# Nanobody design against Chimaeribacter Protein L

Target, Protein L from Chimaeribacter (possibly a single domain of it): MALYKYENFLRQSRVAAFDVIYDPGAIAVYPGIYRCTSCGDEIAVGSGQRLPELNHRQHYGSVPVRWQLLVYPQLRS

Starting nanobody, numbered sequentially along the chain: QVKLQESGGGLVQPGGSLRLSCASSVPIFKFNLMGWYRQAPGKQRELVAGIFINGGTAYADSVKGRFTISRDDAKNTVFLQMNSLTTEDTAVYYCNADRLTEYHALEYWGQGTQVTVSS

Predicted starting complex, target first:
């Protein structure tokens, strides 16, 4: 679970991008921190990079590694 | 003003098929992600299917293999082909589009179309 100190530096968003569950090997459209839906491990991924297909950590059972966008960085406008 | 308009809902028997359409008032290439949510009575709204600007798709586990999302950029329309419907698919289906960039996080919703699967 990602740590942060200052909540007011983060803004909640309801856009659908955060609801997508990516299958193994999917290409990440959005750069950011992704969370494994099975174990909760977090990785940083660049736009256009392939999300890991294999166990980034030991997963017991046959459930594929799947990813969900956790944090999407913003630029100041 | 972005407007999304769903169509194609209705009453269908179990095992039947429906095709939902979502027409956008603006070119759909402006959205990195478009898709369909559904909400059954007493349940939380859930993402059913999404299609990215690069053509990538994602589906909820409950609909994989039965539903297919597609896009027609010339018509500014996203489709959801729903096959092998069951009573568990009964819900209001909402079209959604987001514009998530390094500068913006905007979302747009249609009004919803009812899908009822009943024998």
């Amino acid at each position: 679970m990602a740590l942060y100190k200052y909540e007011n530096f983060l803004r909640q968003s309801r856009v659908a991008a955060f609801d997508v569950i990516y299958d193994p090997g999917a290409i990440a459209v959005y750069p950011g921190i992704y969370r494994c839906t099975s174990c909760g491990d977090e990785i940083a991924v660049g736009s256009g990079q392939r999300l890991p297909e294999l166990n980034h950590r030991q997963h017991y059972g046959s459930v594929p590694v799947r990813w969900q966008l956790l944090v999407y960085p913003q630029l100041r406008s | 003003q972005v407007k999304l308009q769903e169509s194609g809902g209705g009453l269908v028997q179990p095992g039947g098929s429906l095709r939902l359409s979502c027409a956008s008032s603006v070119p759909i290439f402006k959205f990195n992600l478009m898709g369909w949510y559904r909400q059954a009575p007493g349940k939380q709204r859930e993402l059913v299917a999404g299609i990215f600007i690069n053509g990538g798709t994602a589906y909820a586990d409950s609909v994989k293999g039965r539903f297919t999302i597609s896009r027609d950029d010339a018509k500014n329309t996203v489709f959801l082909q729903m096959n092998s419907l069951t009573t568990e698919d009964t819900a209001v289906y909402y079209c959604n589009a987001d514009r998530l960039t390094e500068y913006h996080a905007l979302e747009y919703w249609g009004q919803g179309t009812q899908v009822t699967v009943s024998s």

All structures and binding effects described here were predicted by computer models, and none was checked in the laboratory.

## CDR2 and its neighbours at the interface

Round 1 made the replacement F52->Y in the nanobody's CDR2, which was predicted to weaken binding greatly. F52 had rested against target V20, Y22, V29 and Y30, a patch of aliphatic and aromatic side chains. With tyrosine there, no reliable binding arrangement emerged. Tyrosine adds only a hydroxyl, so the patch may lack either room or a hydrogen-bond partner at the tip of the ring. The starting design remained the current lead.

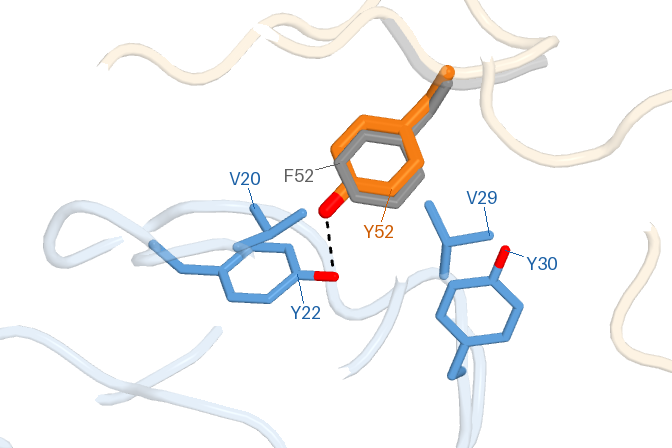
F52->Y beside target V20, Y22, V29 and Y30, with the old side chain in gray, the new one in orange and target residues in blue. Here and below, any dashes link polar atoms that lie close in one sampled model; the text follows the consensus of the predictions, so the two can differ.

Round 2 combined F52->Y with D98->E and L100->F in CDR3, and predicted binding was much weaker than for the current lead. D98 had hydrogen-bonded to target Y30 and to the backbone of target A16 and A17, while L100 lay against target V15, Y30 and Y72. Both CDR3 replacements added size, but the variant could not be placed with confidence. Since F52->Y had been damaging alone, the round said little about the other two.

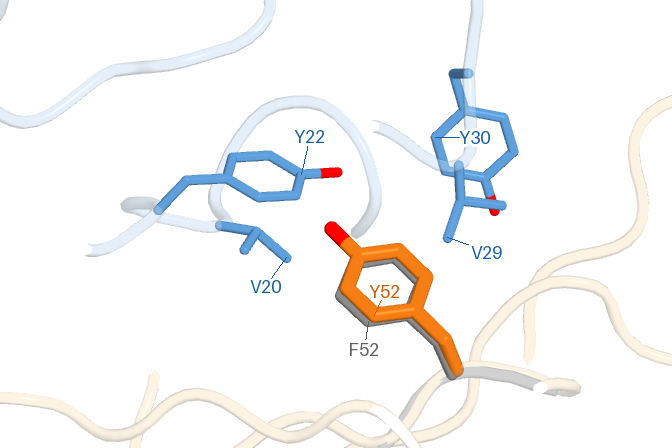
F52->Y with target V20, Y22, V29 and Y30, the variant superimposed on the earlier design's pose.

In round 3, L33->W, D98->L, L100->V and Y103->W were together predicted to weaken binding severely. L33 in CDR1 had fitted against target A16, A17 and V20, and Y103 in CDR3 against target L75, R76 and S77. The set enlarged both, removed the hydrogen-bonding carboxylate at 98 and shortened the side chain at 100. No trustworthy complex resulted, and the loss could not be assigned to any one replacement.

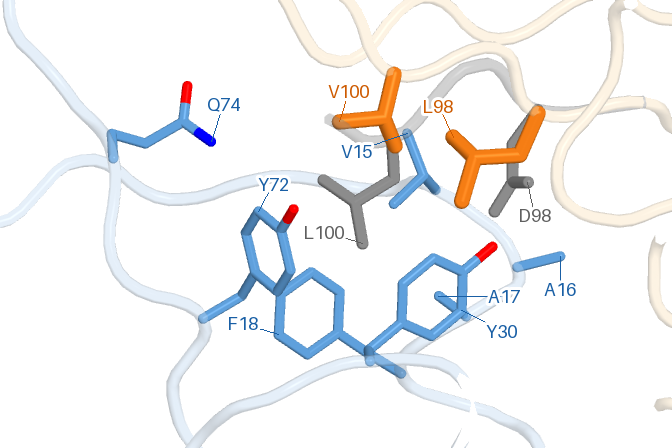
L100->V and D98->L near target V15, A16, A17, Y30 and Y72, the variant overlaid on the earlier design's pose.

## CDR3 along the target's C-terminal stretch

Round 4 tried E102->W in CDR3, and it was predicted to weaken binding. E102 had used its backbone to hydrogen-bond with target Y72 and the backbone of target L75, and it also leaned on L75. Tryptophan preserved all of this and reached target P31 as well. Elsewhere, however, nanobody L33 lost contact with target A17 and V20. The bulky ring may have shifted the nanobody enough to cost more than it gained, and it was not kept.

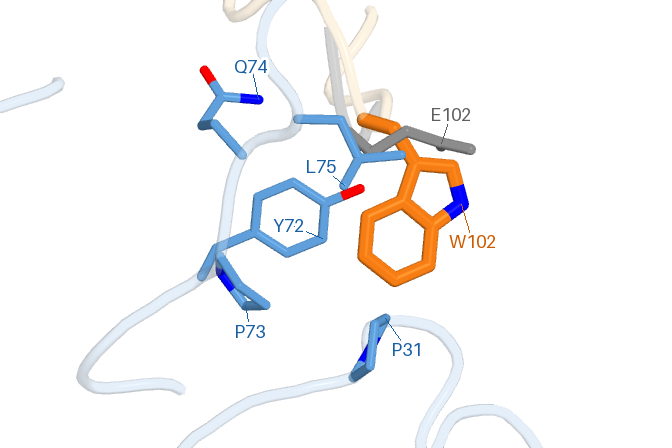
E102->W with target P31, Y72, Q74 and L75.

Round 5 brought N32->T, A58->S, T101->N and E102->P, a combination predicted to strengthen binding. In CDR1, T32 stayed against target Y30 and added a hydrogen bond to it. In CDR2, A58 had only grazed target V20 and I21, whereas S58 hydrogen-bonded to the I21 backbone. Small hydroxyl side chains can supply such bonds with little added bulk.

N101 kept the backbone hydrogen bonds that T101 had made to target Y72 and Q74. P102 retained the packing and backbone pairing with target L75, while its other backbone bond moved from target Y72 to Q74. Proline may also have stiffened the loop. The individual contributions could not be separated, and all four replacements entered the current lead.

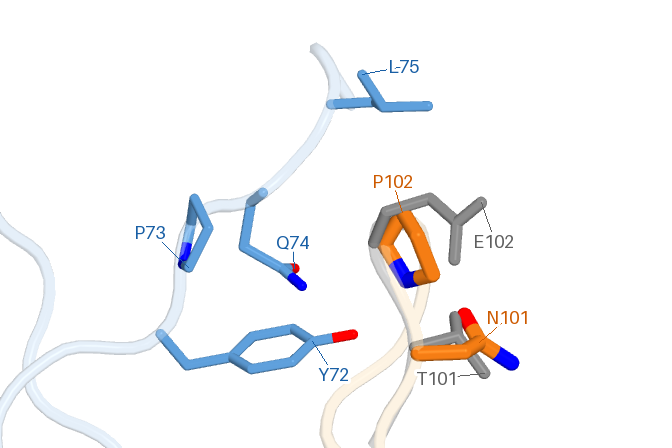
E102->P and T101->N alongside target Y72, P73, Q74 and L75.

## CDR3 and the target's R14 to A17 segment

The replacement in round 6, E107->Y in CDR3, was predicted to strengthen binding further. E107 had lain against target R14 without forming a salt bridge. Tyrosine covered both R14 and V15 of the target, and nanobody D98 gained packing on target A16. An aromatic ring can lie along an arginine side chain and shield a neighbouring valine, which plausibly explained the gain. Y107 was carried forward.

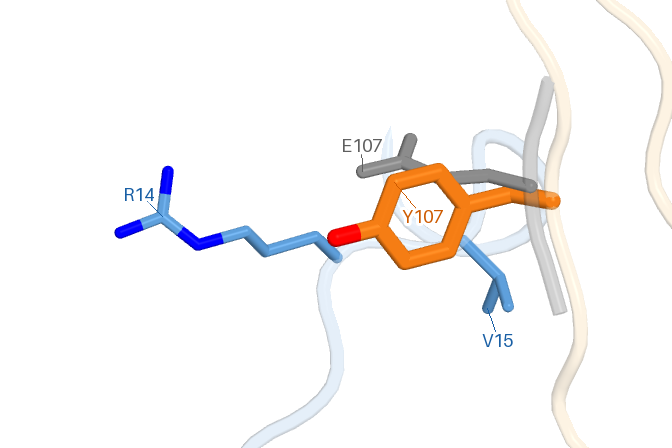
E107->Y next to target R14 and V15.

Round 7 introduced F52->I, P102->N and Y103->F, and predicted binding weakened sharply. The set put a side chain branched close to the backbone on the target's V20, Y22, V29 and Y30 patch. It also removed the proline against target L75 and the hydroxyl of the tyrosine beside target L75 and S77. The model found no convincing fit, leaving the cause unresolved, and the current lead stood.

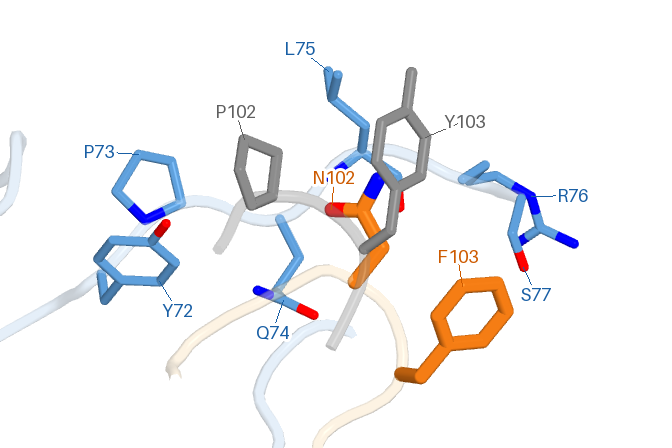
P102->N and Y103->F near target Y72 through S77, the variant superimposed on the earlier design's pose.

Round 8 tested D98->L alone, which was predicted to weaken binding by a large margin. D98 had sat against target V15 and A16 and hydrogen-bonded to the backbone of A16 and A17, at the start of a short helix. Aspartate suits such a site because the backbone NH groups there need acceptors. Leucine offers none, and the nanobody adopted a different pose with L98 against target V20. In this setting, the aspartate appeared to fix the orientation, and it was retained.

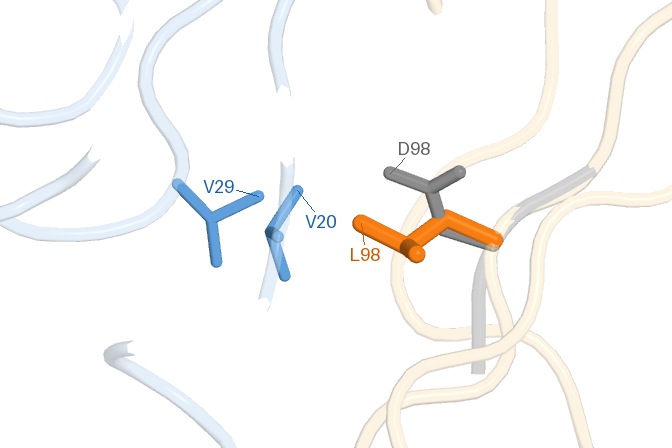
D98->L with target V20 and V29, the earlier nanobody overlaid on the new pose.

For round 9, L100->F, Y103->N, L106->E and Y107->V were predicted to leave binding far weaker. F100 kept the leucine's contacts with target V15, Y30 and Y72 and extended to target A17 and F18. However, N103 largely withdrew from target L75 and S77, and V107 held target V15 but lost R14. Position 106 only skimmed target V15 with either side chain. Nanobody N101 and P102 also lost their backbone hydrogen bonds to target Q74. Wider contact at 100 evidently did not rescue the set, which was dropped.

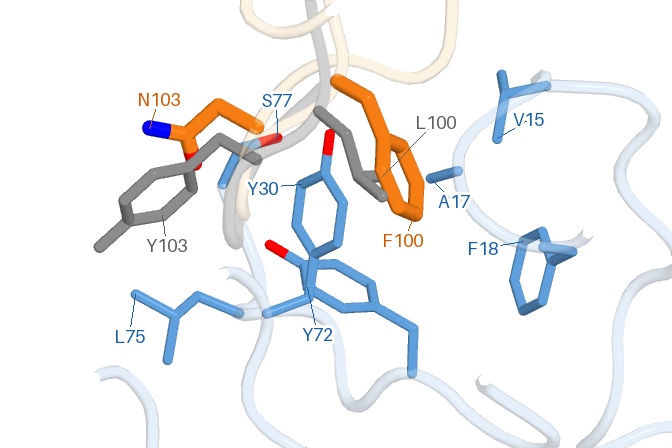
L100->F and Y103->N with target V15, A17, F18, Y30, Y72, L75 and S77.

## The hydrophobic contacts across the CDRs

Round 10 applied L33->A, F52->I, L100->G and P102->W, and a large weakening of binding was predicted. Alanine and glycine removed much of the nonpolar surface that had met target A16, A17 and V20 from position 33, and target V15, Y30 and Y72 from position 100. The shape at 52 changed too, and a large ring replaced the proline beside target L75. No dependable pose was obtained, so lost packing was only a possible explanation.

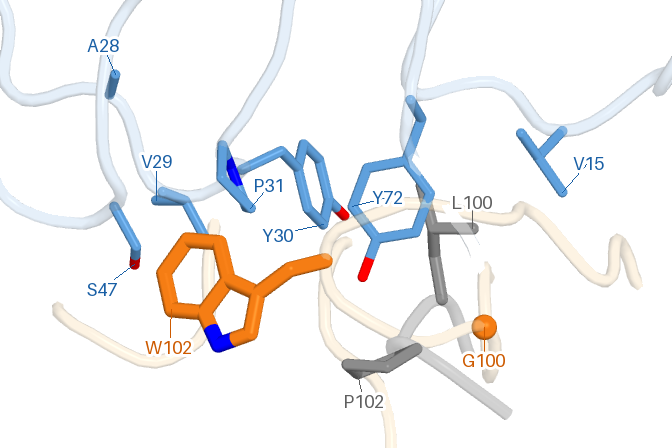
P102->W and L100->G near target V15, Y30, P31 and Y72, the variant superimposed on the earlier design's pose.

Round 11 joined F52->L, D98->L and Y107->E, which were predicted to strengthen binding. L52 kept target Y22 and V29 but gave up V20 and Y30, while nanobody N54 came against target V29 and S58 against target V20. L98 settled on target V15 and A17. The restored E107 left target R14, stayed on V15 and hydrogen-bonded to the target A16 backbone. Nanobody L47 lost target V20, K64 lost its salt bridge with target D23, and N101 lost its bond to target Q74.

The contrast with round 8 suggested that E107 had taken over part of the aspartate's role at the helix start, freeing position 98 for hydrophobic packing. That remained an inference, because position 52 changed at the same time. This variant became the current lead.

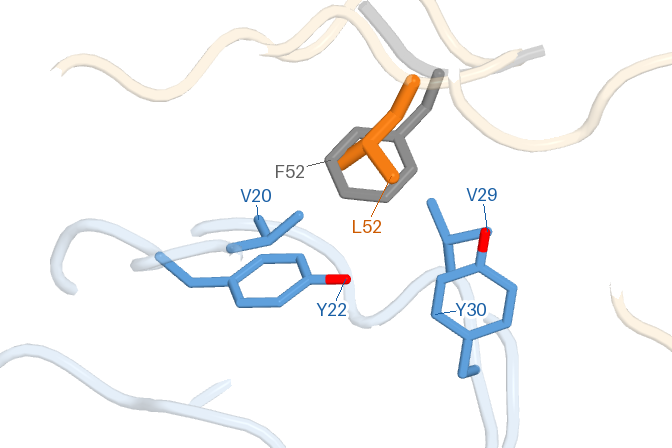
F52->L with target V20, Y22, V29 and Y30.

In round 12, L33->E, L100->I, N101->H and Y103->K were predicted to weaken binding drastically. Glutamate put a charge where L33 had met the nonpolar target A16 and V20, and lysine put another where Y103 had met target L75. Isoleucine altered the shape facing target Y30 and Y72, and histidine replaced a residue whose backbone bonded to Y72. Burying charge may have been costly, but without a credible complex this could not be confirmed.

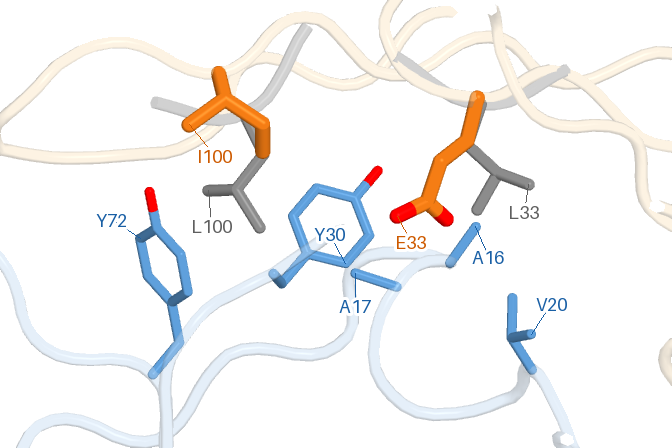
L100->I and L33->E near target A16, A17, V20, Y30 and Y72, the variant overlaid on the earlier design's pose.

## The outer part of CDR3 and nearby contacts

Round 13 made Y103->S, and predicted binding stayed about the same. By then Y103 packed only against target L75, which the smaller serine scarcely reached. That contact apparently contributed little in the current lead, which kept its tyrosine.

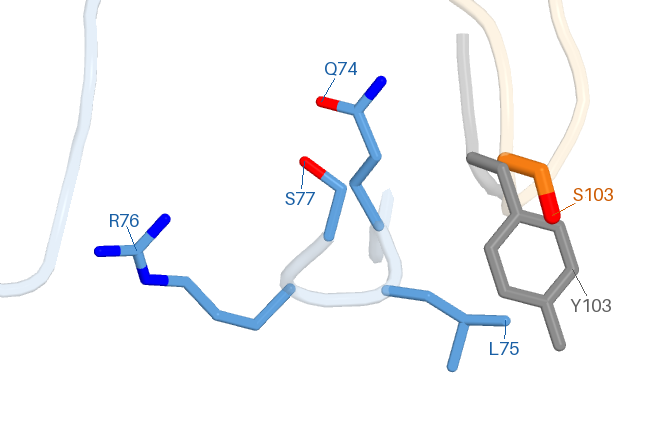
Y103->S beside target Q74, L75, R76 and S77.

H104->D in round 14 was predicted to neither strengthen nor weaken binding appreciably. Both histidine and aspartate merely brushed target Q74, so the new negative charge probably faced solvent. Nanobody L98 gained contact with target A16 without evident benefit, and the replacement was not adopted.

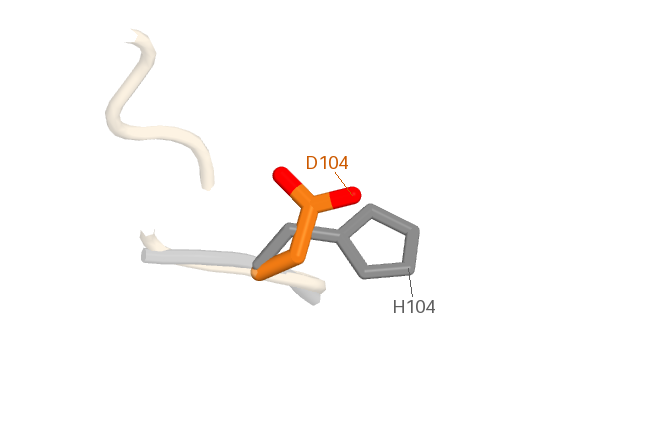
H104->D, with no target residue near enough to be drawn.

Round 15 combined L33->Y, L100->V, P102->N and Y103->F, and binding was predicted to be much weaker. Y33 still met target A16 and V20, but V100 kept only target Y30 and no longer reached Y72. N102 lost the proline's packing and backbone pairing with target L75. F103 spread over target P31, Q74 and L75, and nanobody L52 regained target V20. Meanwhile nanobody Y37, L47 and N54 lost packing on target A16, D19 and V29, respectively. These scattered losses seemed to outweigh the gains, though no single replacement could be blamed.

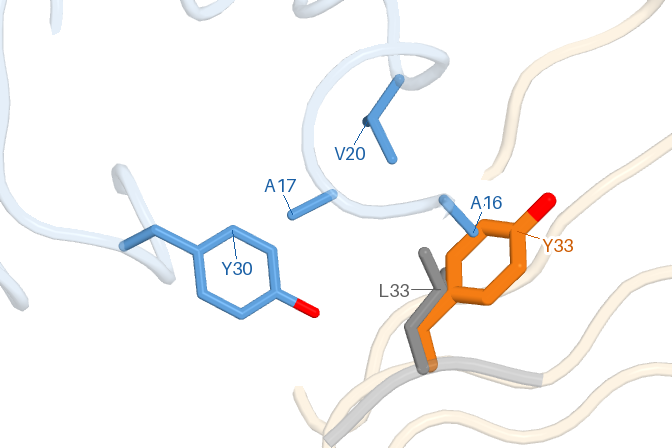
L33->Y with target A16, A17, V20 and Y30.

Round 16 tried L106->D, which left predicted binding essentially unchanged. Neither side chain made a lasting contact with the target, consistent with an exposed position that tolerated charge. Nanobody L98 again picked up target A16, and the current lead was unchanged.

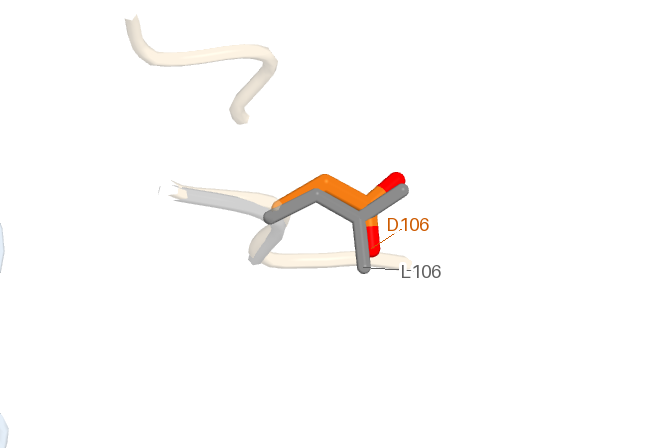
L106->D, with no target residue within drawing range.

## What this target wants from a binder

The best design was the one from round 11: QVKLQESGGGLVQPGGSLRLSCASSVPIFKFTLMGWYRQAPGKQRELVAGILINGGTSYADSVKGRFTISRDDAKNTVFLQMNSLTTEDTAVYYCNALRLNPYHALEYWGQGTQVTVSS

It differed from the start by N32->T, F52->L, A58->S, D98->L, T101->N and E102->P, with position 107 back at glutamate. Its interface was modelled with confidence, and it was predicted to bind far more strongly than the starting nanobody.

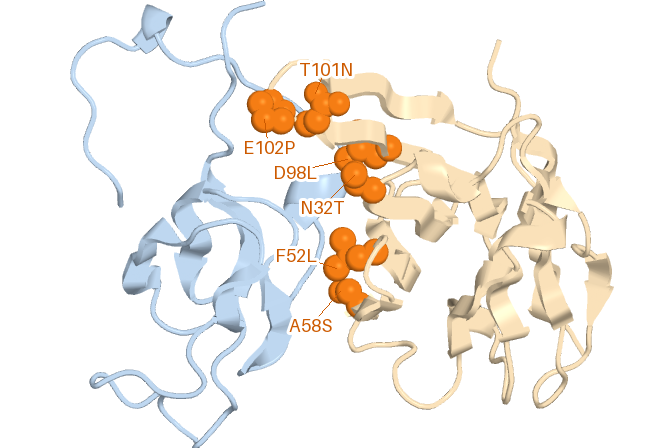
The whole final complex, with the target in pale blue, the nanobody in pale orange and side chains that differ from the start as orange spheres.

The predictions favored medium-sized hydrophobic side chains on the target's nonpolar surface: nanobody L33 on target A16 and V20, L52 on Y22 and V29, L98 on V15 and A17, and L100 on Y30 and Y72. Every variant that changed L33 or L100 fared much worse, although neither was changed alone. They also favored an acidic side chain bonded to the target backbone at A16, supplied by either D98 or E107. Tyrosine at 107 helped while D98 was present.

Around this core, the favored design had small hydroxyl residues, with T32 bonding to target Y30 and S58 to the target I21 backbone. The backbone of N101 bonded to target Y72, and P102 paired with target L75. In the framework, Y37 and L47 held target D19, and D61 formed a salt bridge with target R66, though none of these was varied. Positions 103, 104 and 106 each tolerated a polar replacement without gain.

The predictions argued against tyrosine at 52, tryptophan at 102, and removing D98 with no other acceptor for the target A16 backbone. They also gave little reason to add bulk simply to touch more of the target, since larger rings that gained contacts at 100 or 102 came with losses elsewhere.